# Editing a nanobody against RidA

The target is the enamine deaminase RidA from Gemmatimonadaceae: MSDRRWTPVFLPPHVPLPAGAYSPAVRAGDFVYVSGQVPRDFRTGALVGETVEEQAQQVMRNLIEVLTAAGASLDDVVSATIYLVNEQDWTSVNNLWTTFFRASYPSRTTVGARLRGVLIEVSAIAYLPER

The starting nanobody, numbered sequentially along its chain: QVQLVESGGGLVQPGGSLRLSCAASGFPLSNYLLNWYRQVPGQGLEWVTSINDEDRIAYADSVKGRFTVSRDNPKSTVSLQMNSLKPEDTGVYYCMALEKRKAGSSHWGQGTQVTVSS

Predicted starting complex, target first:
């Protein structure tokens, strides 16, 4: 093991490990940094949803699962970055976004991006002070 | 045990209306994101609408302006008013409750059939 000042978050054992060189999330001090979530089922790798809203729902379900593995919830999210292939999807995604959070909402950046085979990706930072 | 039971489906002509209801038991609705999905013949499961515990609502583009979702937490129900129905709306409609604060906490109803046919 290393002398790092952060620890990886692992998903439940039946969930395949990520294919790439990244953790689902890491904890560093009081913060949890969640890797970009895409609208793929963790267990099968299959894309879920045809519309940006359907894909966003799968992304949010994946984010909930990763946060839960870290001992956190959506209530602990302080910052999120939304990557959209089509910038005109901003309003539709924003409307769905409000259904997952309580007001007041976390800070947010929404930007256009080319994404591989998906319409949306979301990364997040949670604040989870010492337990 | 936890149950969701849909009702209000039926046969209706194009342009008609139906009101679906979903009754919940065994858990408090106030902590859940409530959803309607539909299984359209020859297609996969399609998301229709979501409503949260602060009455924030999102609709699929295909139903915006025609469908209205609402919730009644004291009565443990969620409803879907469907107007200006089209043959494309034919399917089995499911309500689903998703707990936003922990993974794996979702509950599905058995569904109710909606048929829109001329």
């Amino acid at each position: 093991m290393s002398d790092r000042r952060w620890t990886p978050v692992f998903l439940p054992p039946h969930v395949p490990l990520p294919a790439g060189a990244y953790s689902p999330a890491v904890r560093a001090g009081d913060f949890v940094y969640v890797s970009g979530q895409v609208p793929r089922d963790f267990r099968t790798g299959a894309l879920v949803g045809e519309t940006v809203e359907e894909q966003a729902q799968q992304v949010m379900r994946n984010l909930i699962e990763v946060l839960t593995a870290a001992g956190a919830s959506l209530d602990d999210v302080v910052s999120a970055t939304i990557y959209l292939v089509n910038e005109q999807d901003w309003t539709s995604v924003n409307n769905l976004w409000t259904t997952f959070f309580r007001a007041s909402y976390p800070s947010r950046t929404t930007v256009g991006a080319r994404l591989r085979g998906v319409l949306i990706e979301v990364s997040a930072i949670a604040y989870l002070p010492e337990r | 045990q936890v149950q969701l039971v849909e009702s209000g489906g039926g046969l209706v002509q194009p342009g008609g209306s139906l009101r679906l209801s979903c009754a919940a038991s065994g858990f408090p609705l106030s902590n859940y994101l409530l959803n309607w999905y539909r299984q359209v013949p020859g297609q996969g499961l399609e998301w229709v609408t979501s409503i949260n515990d602060e009455d924030r609502i999102a609709y699929a583009d295909s139903v915006k302006g025609r469908f209205t979702v609402s919730r009644d937490n004291p009565k443990s129900t969620v409803s879907l008013q469907m107007n200006s129905l089209k043959p494309e709306d034919t399917g089995v409609y499911y309500c689903m409750a998703l707990e936003k604060r922990k993974a794996g906490s979702s509950h599905w109803g058995q569904g109710t059939q909606v048929t829109v046919s001329s």

All structures and binding outcomes here are computer predictions, not measurements.

## L33R, R101K and K102S

The starting nanobody is the first parent, or best design so far. Its Leu33 (CDR1) packs against target Thr99 and Phe100. In CDR3, Arg101 forms a salt bridge with target Asp75, and Lys102 grazes target Ile64 and Thr68.

This variant is predicted to perform far worse than the parent. It docks differently, with Arg33 near the like-charged target Arg131 and Ser102 against target Gly29. A charge at position 33 may be incompatible with the original hydrophobic contact.

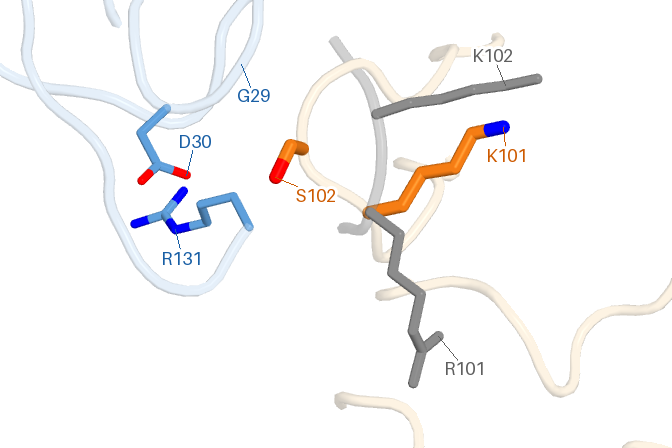
R101K and K102S near target Gly29, Asp30 and Arg131, with the parent laid onto the new pose (old side chains gray, new orange, target blue). Dashes in these pictures mark polar contacts in a single prediction; the discussion ignores those that don't recur across predictions.

## L33Q, S50T, L98H and R101S

These edits alter Leu33, Arg101, Ser50 (CDR2), which brushes target Gln57, Leu96 and Thr99, and Leu98 (CDR3), which rests on target Arg61 and Phe100.

Were the binder to take them on, the predicted result would be a large loss of binding. No reliable pose emerges, plausibly because two hydrophobic contacts turn polar while the salt-bridging arginine disappears.

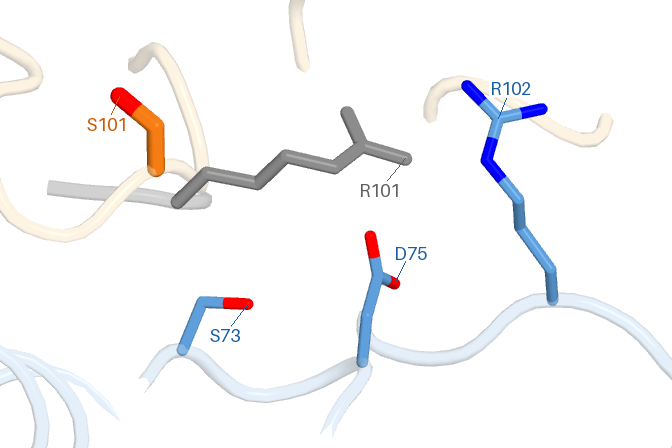
R101S on the parent's pose, near target Ser73, Asp75 and Arg102.

## K100I, A103S and G104L

In CDR3, Lys100 lies against target Phe100. Ala103 packs on target Glu65 and Thr68, hydrogen bonding to the latter through its backbone, while Gly104 has no steady partner.

With these edits introduced, predicted affinity rises sharply, and the variant becomes the parent. Ile100 contacts target Ile64 as well as Phe100, and Leu104 covers target Arg61 and Ile64. Binder Arg101 gains a hydrogen bond to the target's Phe100 backbone. Added hydrophobic packing probably outweighs the contacts lost at position 103 and a lost hydrogen bond from framework Tyr37 to target Arg61.

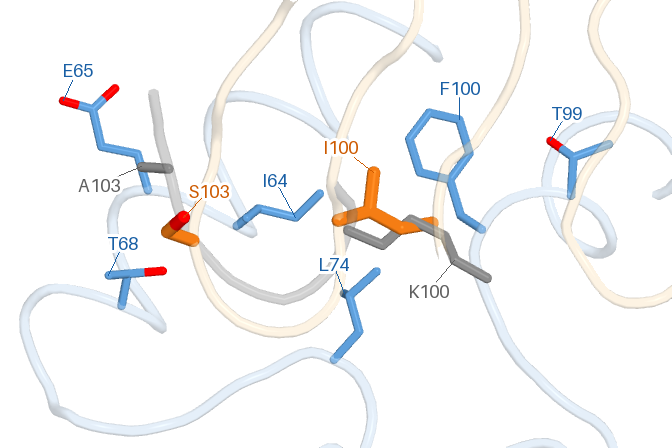
K100I and A103S near target Ile64, Glu65, Thr68 and Phe100.

## E54R, A58Y and S103A

In CDR2, Glu54 packs against target Arg102, and Ala58 against target Asn95 and Leu96. Binder Ser103 has no steady contact.

If these edits are engineered in, the target is expected to find the binder a much looser partner. The complex cannot be placed confidently. Arg54 would face another positive charge, and tyrosine may be too large for the alanine's space.

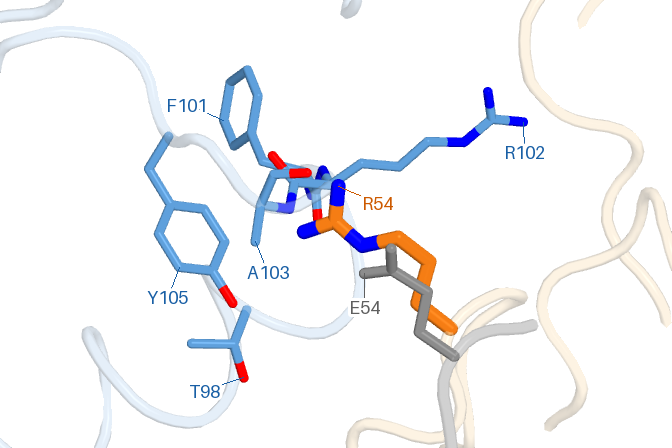
E54R on the parent's pose, near target Phe101, Arg102 and Ala103.

## N31S, I100V, R101K and S103V

Binder Asn31 (CDR1) grazes target Arg102, and Ser103 is free. Ile100 packs on target Ile64 and Phe100, while Arg101 bonds to target Asp75 and the Phe100 backbone.

According to the prediction, this variant binds far worse than the parent. Val100 keeps both packing partners, but Lys101 loses both of arginine's bonds, making a backbone hydrogen bond to target Ser73 instead. Charge alone seems insufficient here, perhaps because arginine's branched tip can bridge two partners.

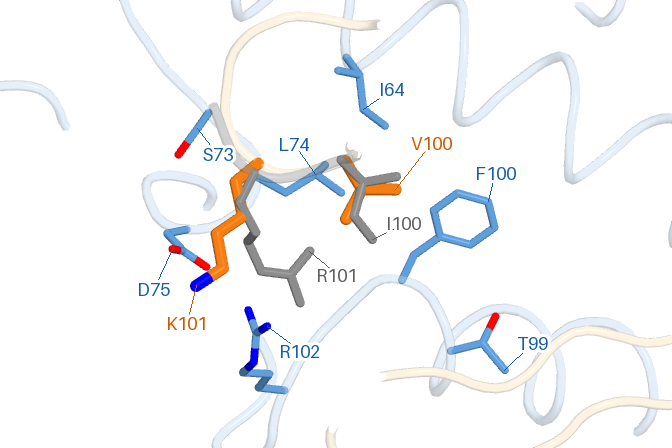
R101K and I100V near target Ile64, Ser73, Asp75 and Phe100.

## S50A, E54F and L98F

Binder Ser50 lightly touches target Gln57 and Thr99, Glu54 rests on target Arg102, and Leu98 on target Arg61.

Should the binder carry these edits, its predicted affinity will fall steeply. Both phenylalanines keep the old partners, and Phe98 adds target Ile64. However, binder Tyr37 loses its hydrogen bond to target Gln57, Arg101 its bond to the target backbone, and Leu104 its contact with target Arg61. The extra bulk may unsettle neighboring interactions.

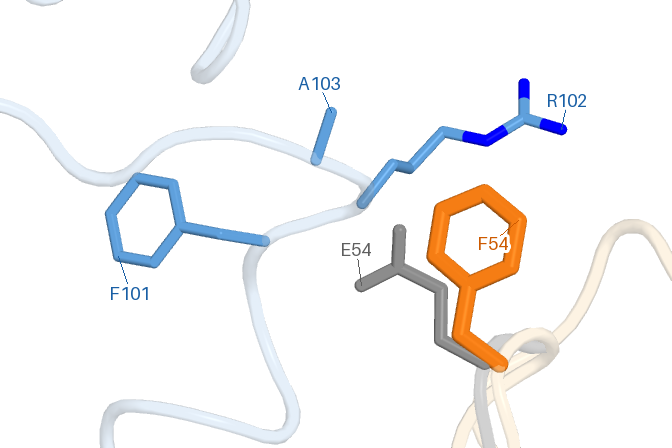
E54F near target Phe101, Arg102 and Ala103.

## R56Y, I100Q and R101G

Arg56 (CDR2) lies along target Thr98 and Thr99. Binder Ile100 and Arg101 engage target Phe100, Ile64 and Asp75.

The variant is predicted to perform far worse than the parent and has no dependable pose. A polar glutamine and a glycine probably deprive CDR3 of two anchors at once.

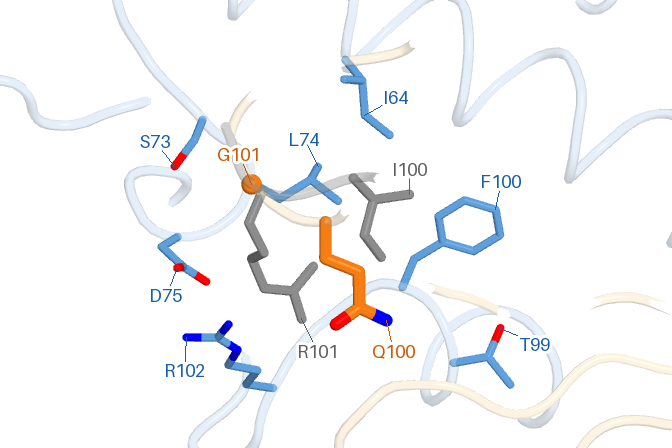
R101G and I100Q on the parent's pose, near target Ile64, Asp75 and Phe100.

## N35F, A58Q, L98R and S103E

Asn35 (CDR1) skims target Gln57. Binder Ala58 meets target Asn95 and Leu96, Leu98 meets target Arg61, and Ser103 is unengaged.

Adopting these edits would bring a large predicted loss of binding, with no well-defined complex. Crowding at positions 35 and 58 could contribute, as could repulsion between the new Arg98 and target Arg61.

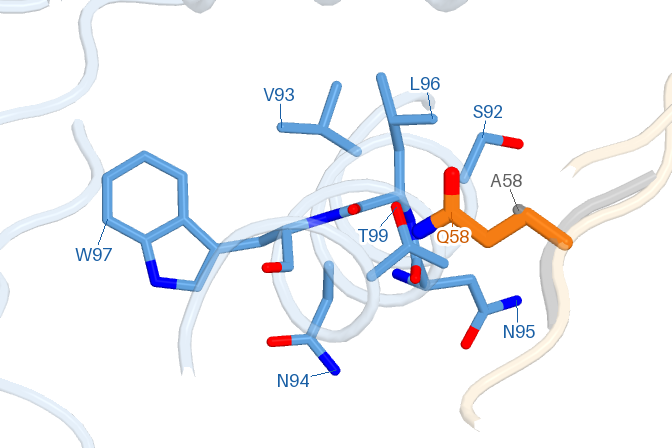
A58Q on the parent's pose, near target Asn95, Leu96 and Thr99.

## N35M, E54D and L104R

Binder Asn35 grazes target Gln57, Glu54 contacts target Arg102, and Leu104 covers target Arg61 and Ile64.

With these edits, computed affinity drops sharply and the pose becomes uncertain. Arg104 is a likely culprit, since it would put a positive charge beside target Arg61 in place of hydrophobic packing.

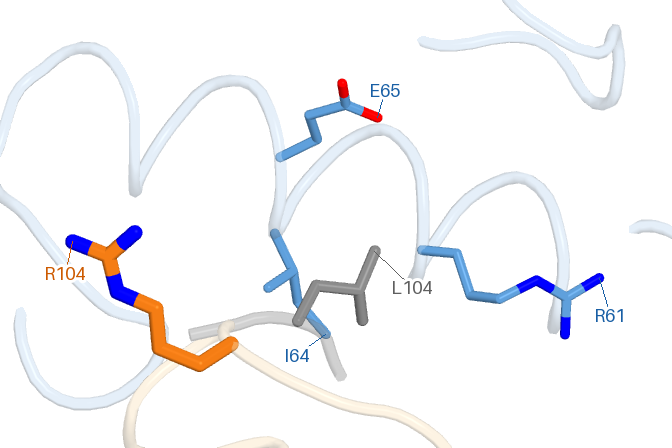
L104R on the parent's pose, near target Arg61, Ile64 and Glu65.

## L33I, R56E and S103G

Binder Leu33 packs on target Thr99 and Phe100, Arg56 on target Thr98 and Thr99, and Ser103 on nothing consistently.

The target is expected to find this variant an essentially unchanged partner, so the parent stays. Ile33 retains leucine's contacts, and Glu56 retains arginine's while hydrogen bonding to target Thr98. Position 56 apparently does not need a positive charge.

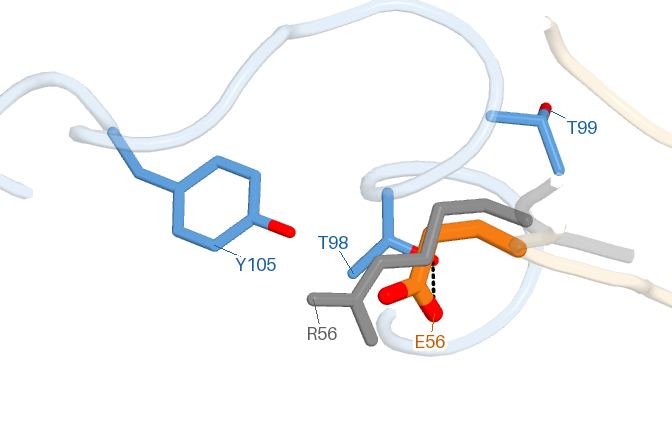
R56E near target Thr98, Thr99 and Tyr105.

## N31L, E54D and L98W

Binder Asn31 brushes target Arg102, Glu54 packs against it, and Leu98 rests on target Arg61.

According to the prediction, this variant binds worse than the parent. Neither Leu31 nor the shorter Asp54 holds a steady contact. Trp98 adds target Phe100, but binder Leu104 shifts from target Arg61 to Glu65. As with phenylalanine, a ring at position 98 may displace this neighbor.

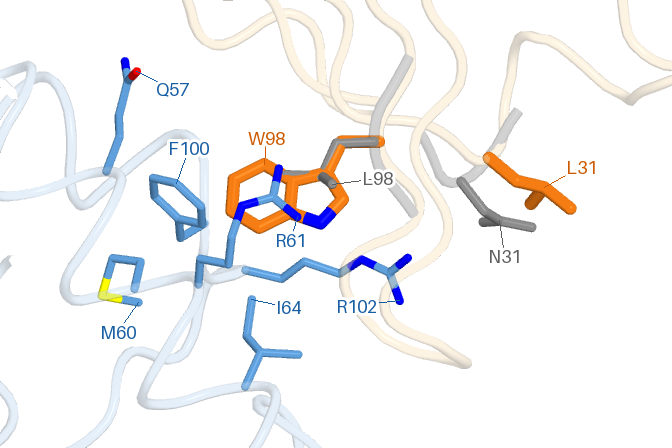
L98W and N31L near target Arg61, Ile64, Phe100 and Arg102.

## R56T, I57T and L104G

In CDR2, Arg56 contacts target Thr98 and Thr99, and Ile57 grazes target Asn95 and Thr99. Binder Leu104 packs on target Arg61 and Ile64.

Should the binder carry these edits, its predicted affinity will fall. Thr56 keeps both partners, but Gly104 only skims target Ile64 and Thr68, and binder Tyr37 loses its bond to target Gln57. The missing leucine side chain is a plausible cause.

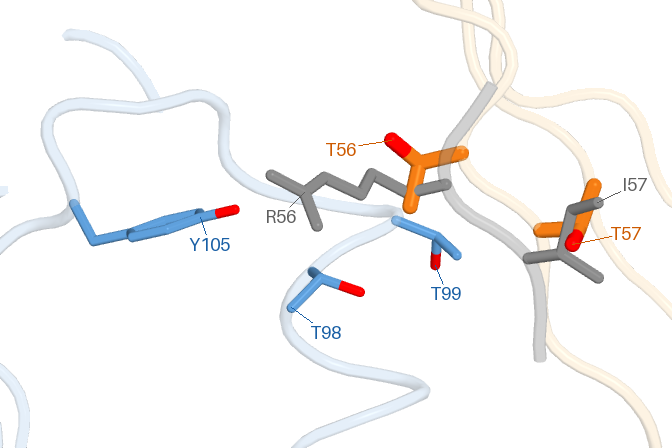
R56T and I57T near target Thr98, Thr99 and Tyr105.

## L33I, N52H, L98F and L104I

Asn52 (CDR2) hydrogen bonds to the backbone of target Thr98 and Thr99. Binder Leu33 contacts target Thr99 and Phe100, while Leu98 and Leu104 flank target Arg61.

The variant is predicted to perform far worse than the parent, without a trustworthy pose. Ile33 was tolerated earlier, so suspicion falls on the other edits, notably a histidine ring that may not reproduce asparagine's hydrogen bonds.

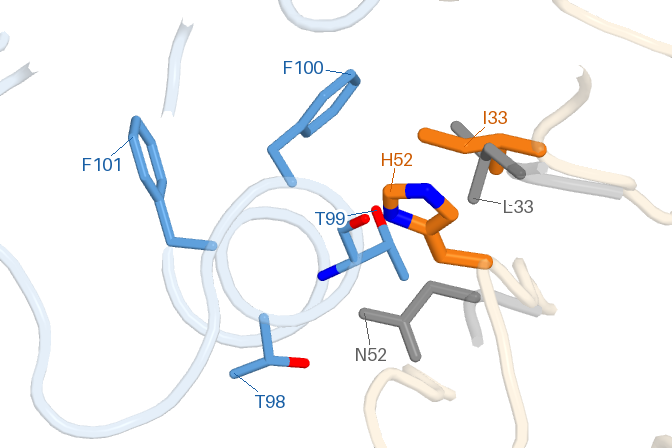
N52H and L33I near target Thr98, Thr99 and Phe100.

## L33Y, N52Q and S103Y

Binder Leu33 and Asn52 both touch target Thr99, the asparagine also bonding to its backbone. Ser103 has no regular partner.

Taking on these edits would cause a large predicted loss of binding, and no confident placement results. Tyr33 and the longer Gln52 may overfill the space around target Thr99.

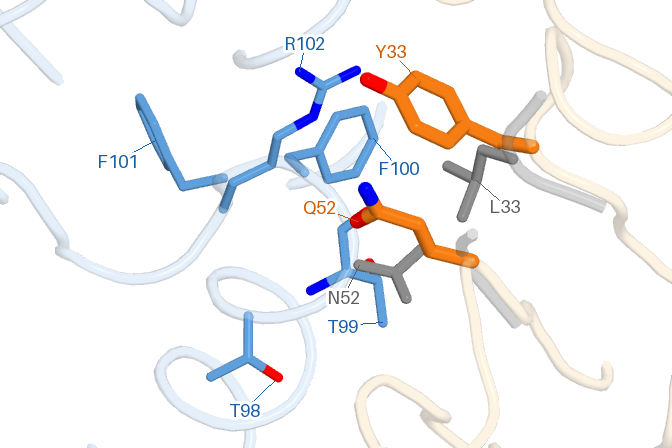
N52Q and L33Y on the parent's pose, near target Thr98, Thr99 and Phe100.

## D53E, R56N and S106E

Asp53 (CDR2) forms a salt bridge with target Arg102, and binder Arg56 lies on target Thr98 and Thr99. Ser106 (CDR3) makes no steady contact.

With these edits, predicted affinity rises, and the variant becomes the parent. Glu53 and Asn56 preserve the old contacts, while Glu106 adds a salt bridge to target Arg61. That new pairing is the likeliest explanation, although it is not tested alone.

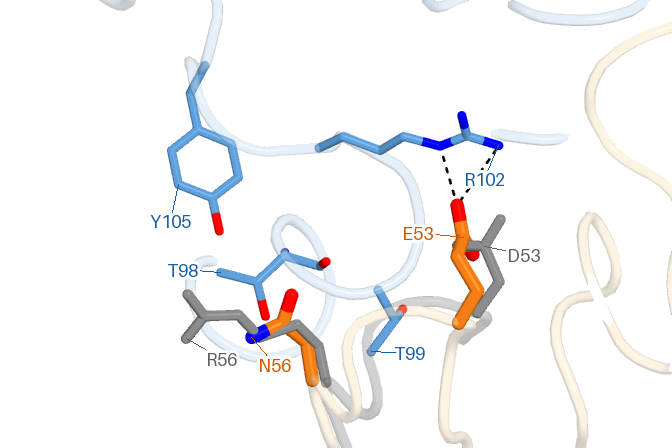
R56N and D53E near target Thr98, Thr99 and Arg102.

## N52H, N56I, Y59N and L98K

Binder Asn52 and Asn56 engage target Thr98 and Thr99, Tyr59 (CDR2) grazes target Glu53, and Leu98 meets target Arg61.

The target is expected to find this variant a much looser partner, and the pose is unresolved. His52 may again break the hydrogen bonds to the target backbone, while Lys98 could repel target Arg61.

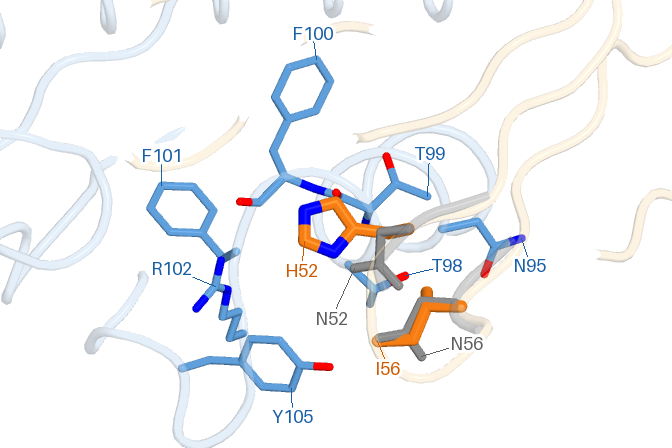
N52H and N56I on the parent's pose, near target Asn95, Thr98 and Thr99.

## N31T, E99Y, S103Q and S105K

In the current parent, neither Asn31 nor the CDR3 residues Glu99, Ser103 and Ser105 touch the target steadily.

According to the prediction, this variant binds better, and it becomes the parent. Gln103 reaches target Thr68, while the other new residues remain unengaged. Framework Trp47 gains contact with target Glu54, but binder Asn56 and Leu98 lose target Thr99 and Arg61, respectively. These contacts do not clearly explain the gain.

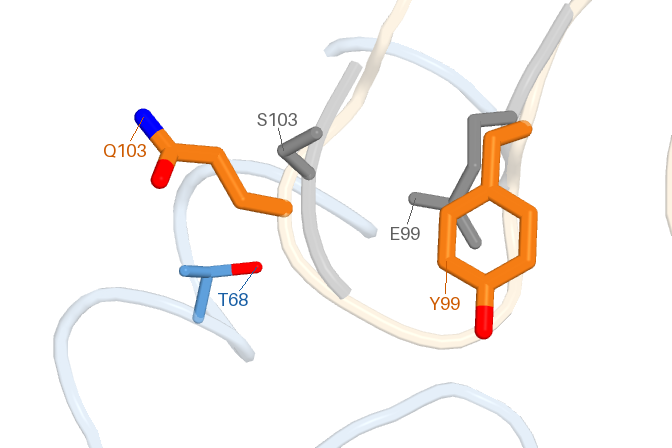
S103Q and E99Y, with target Thr68.

## E53Q, I57F, A58Y and E106D

Binder Glu53 and Glu106 form salt bridges with target Arg102 and Arg61, respectively. Binder Ile57 brushes target Asn95 and Thr99, and Ala58 packs on target Asn95 and Leu96.

Should the binder carry these edits, its predicted affinity will fall steeply, leaving no reliable pose. Neutralizing one glutamate and shortening the other probably weakens both bridges, and Tyr58 may again crowd the target helix.

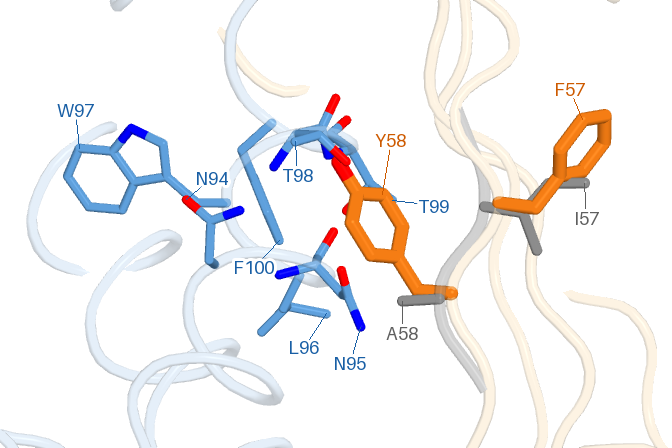
A58Y and I57F on the parent's pose, near target Asn95, Leu96 and Thr99.

## What the predictions favor

The best design carries N31T, D53E, R56N, E99Y, K100I, A103Q, G104L, S105K and S106E. It has a confidently modelled interface and is predicted to bind far better than the start.

Its sequence is: QVQLVESGGGLVQPGGSLRLSCAASGFPLSTYLLNWYRQVPGQGLEWVTSINEEDNIAYADSVKGRFTVSRDNPKSTVSLQMNSLKPEDTGVYYCMALYIRKQLKEHWGQGTQVTVSS

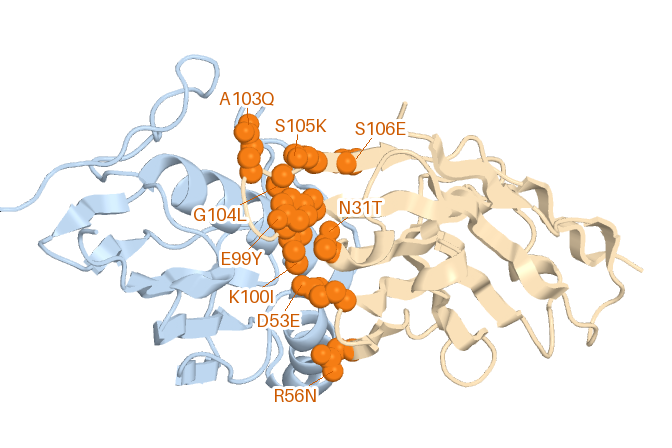
The final complex, with the target pale blue, the binder pale orange and side chains that differ from the start as orange spheres.

Because edits come in groups, each positional preference is an inference. The predictions favor aliphatic side chains over the target's hydrophobic patch: Leu33 or Ile33 on target Thr99 and Phe100, Ile100 on target Ile64 and Phe100, and Leu104 on target Arg61 and Ile64. Framework Trp47 and Tyr37, never edited, add packing and a hydrogen bond around target Gln57.

Around this core, they favor Asn52 against the target backbone, Arg101 paired with target Asp75, acidic residues at binder positions 53 and 54 facing target Arg102, and Glu106 facing target Arg61. Binder positions 56 and 103 accept more variety.

The predictions disfavor enlarging binder Ala58, replacing Asn52 or Arg101 even with similar residues, putting rings at position 98, and placing positive charges against target Arg61 or Arg102 from positions 98, 104 or 54.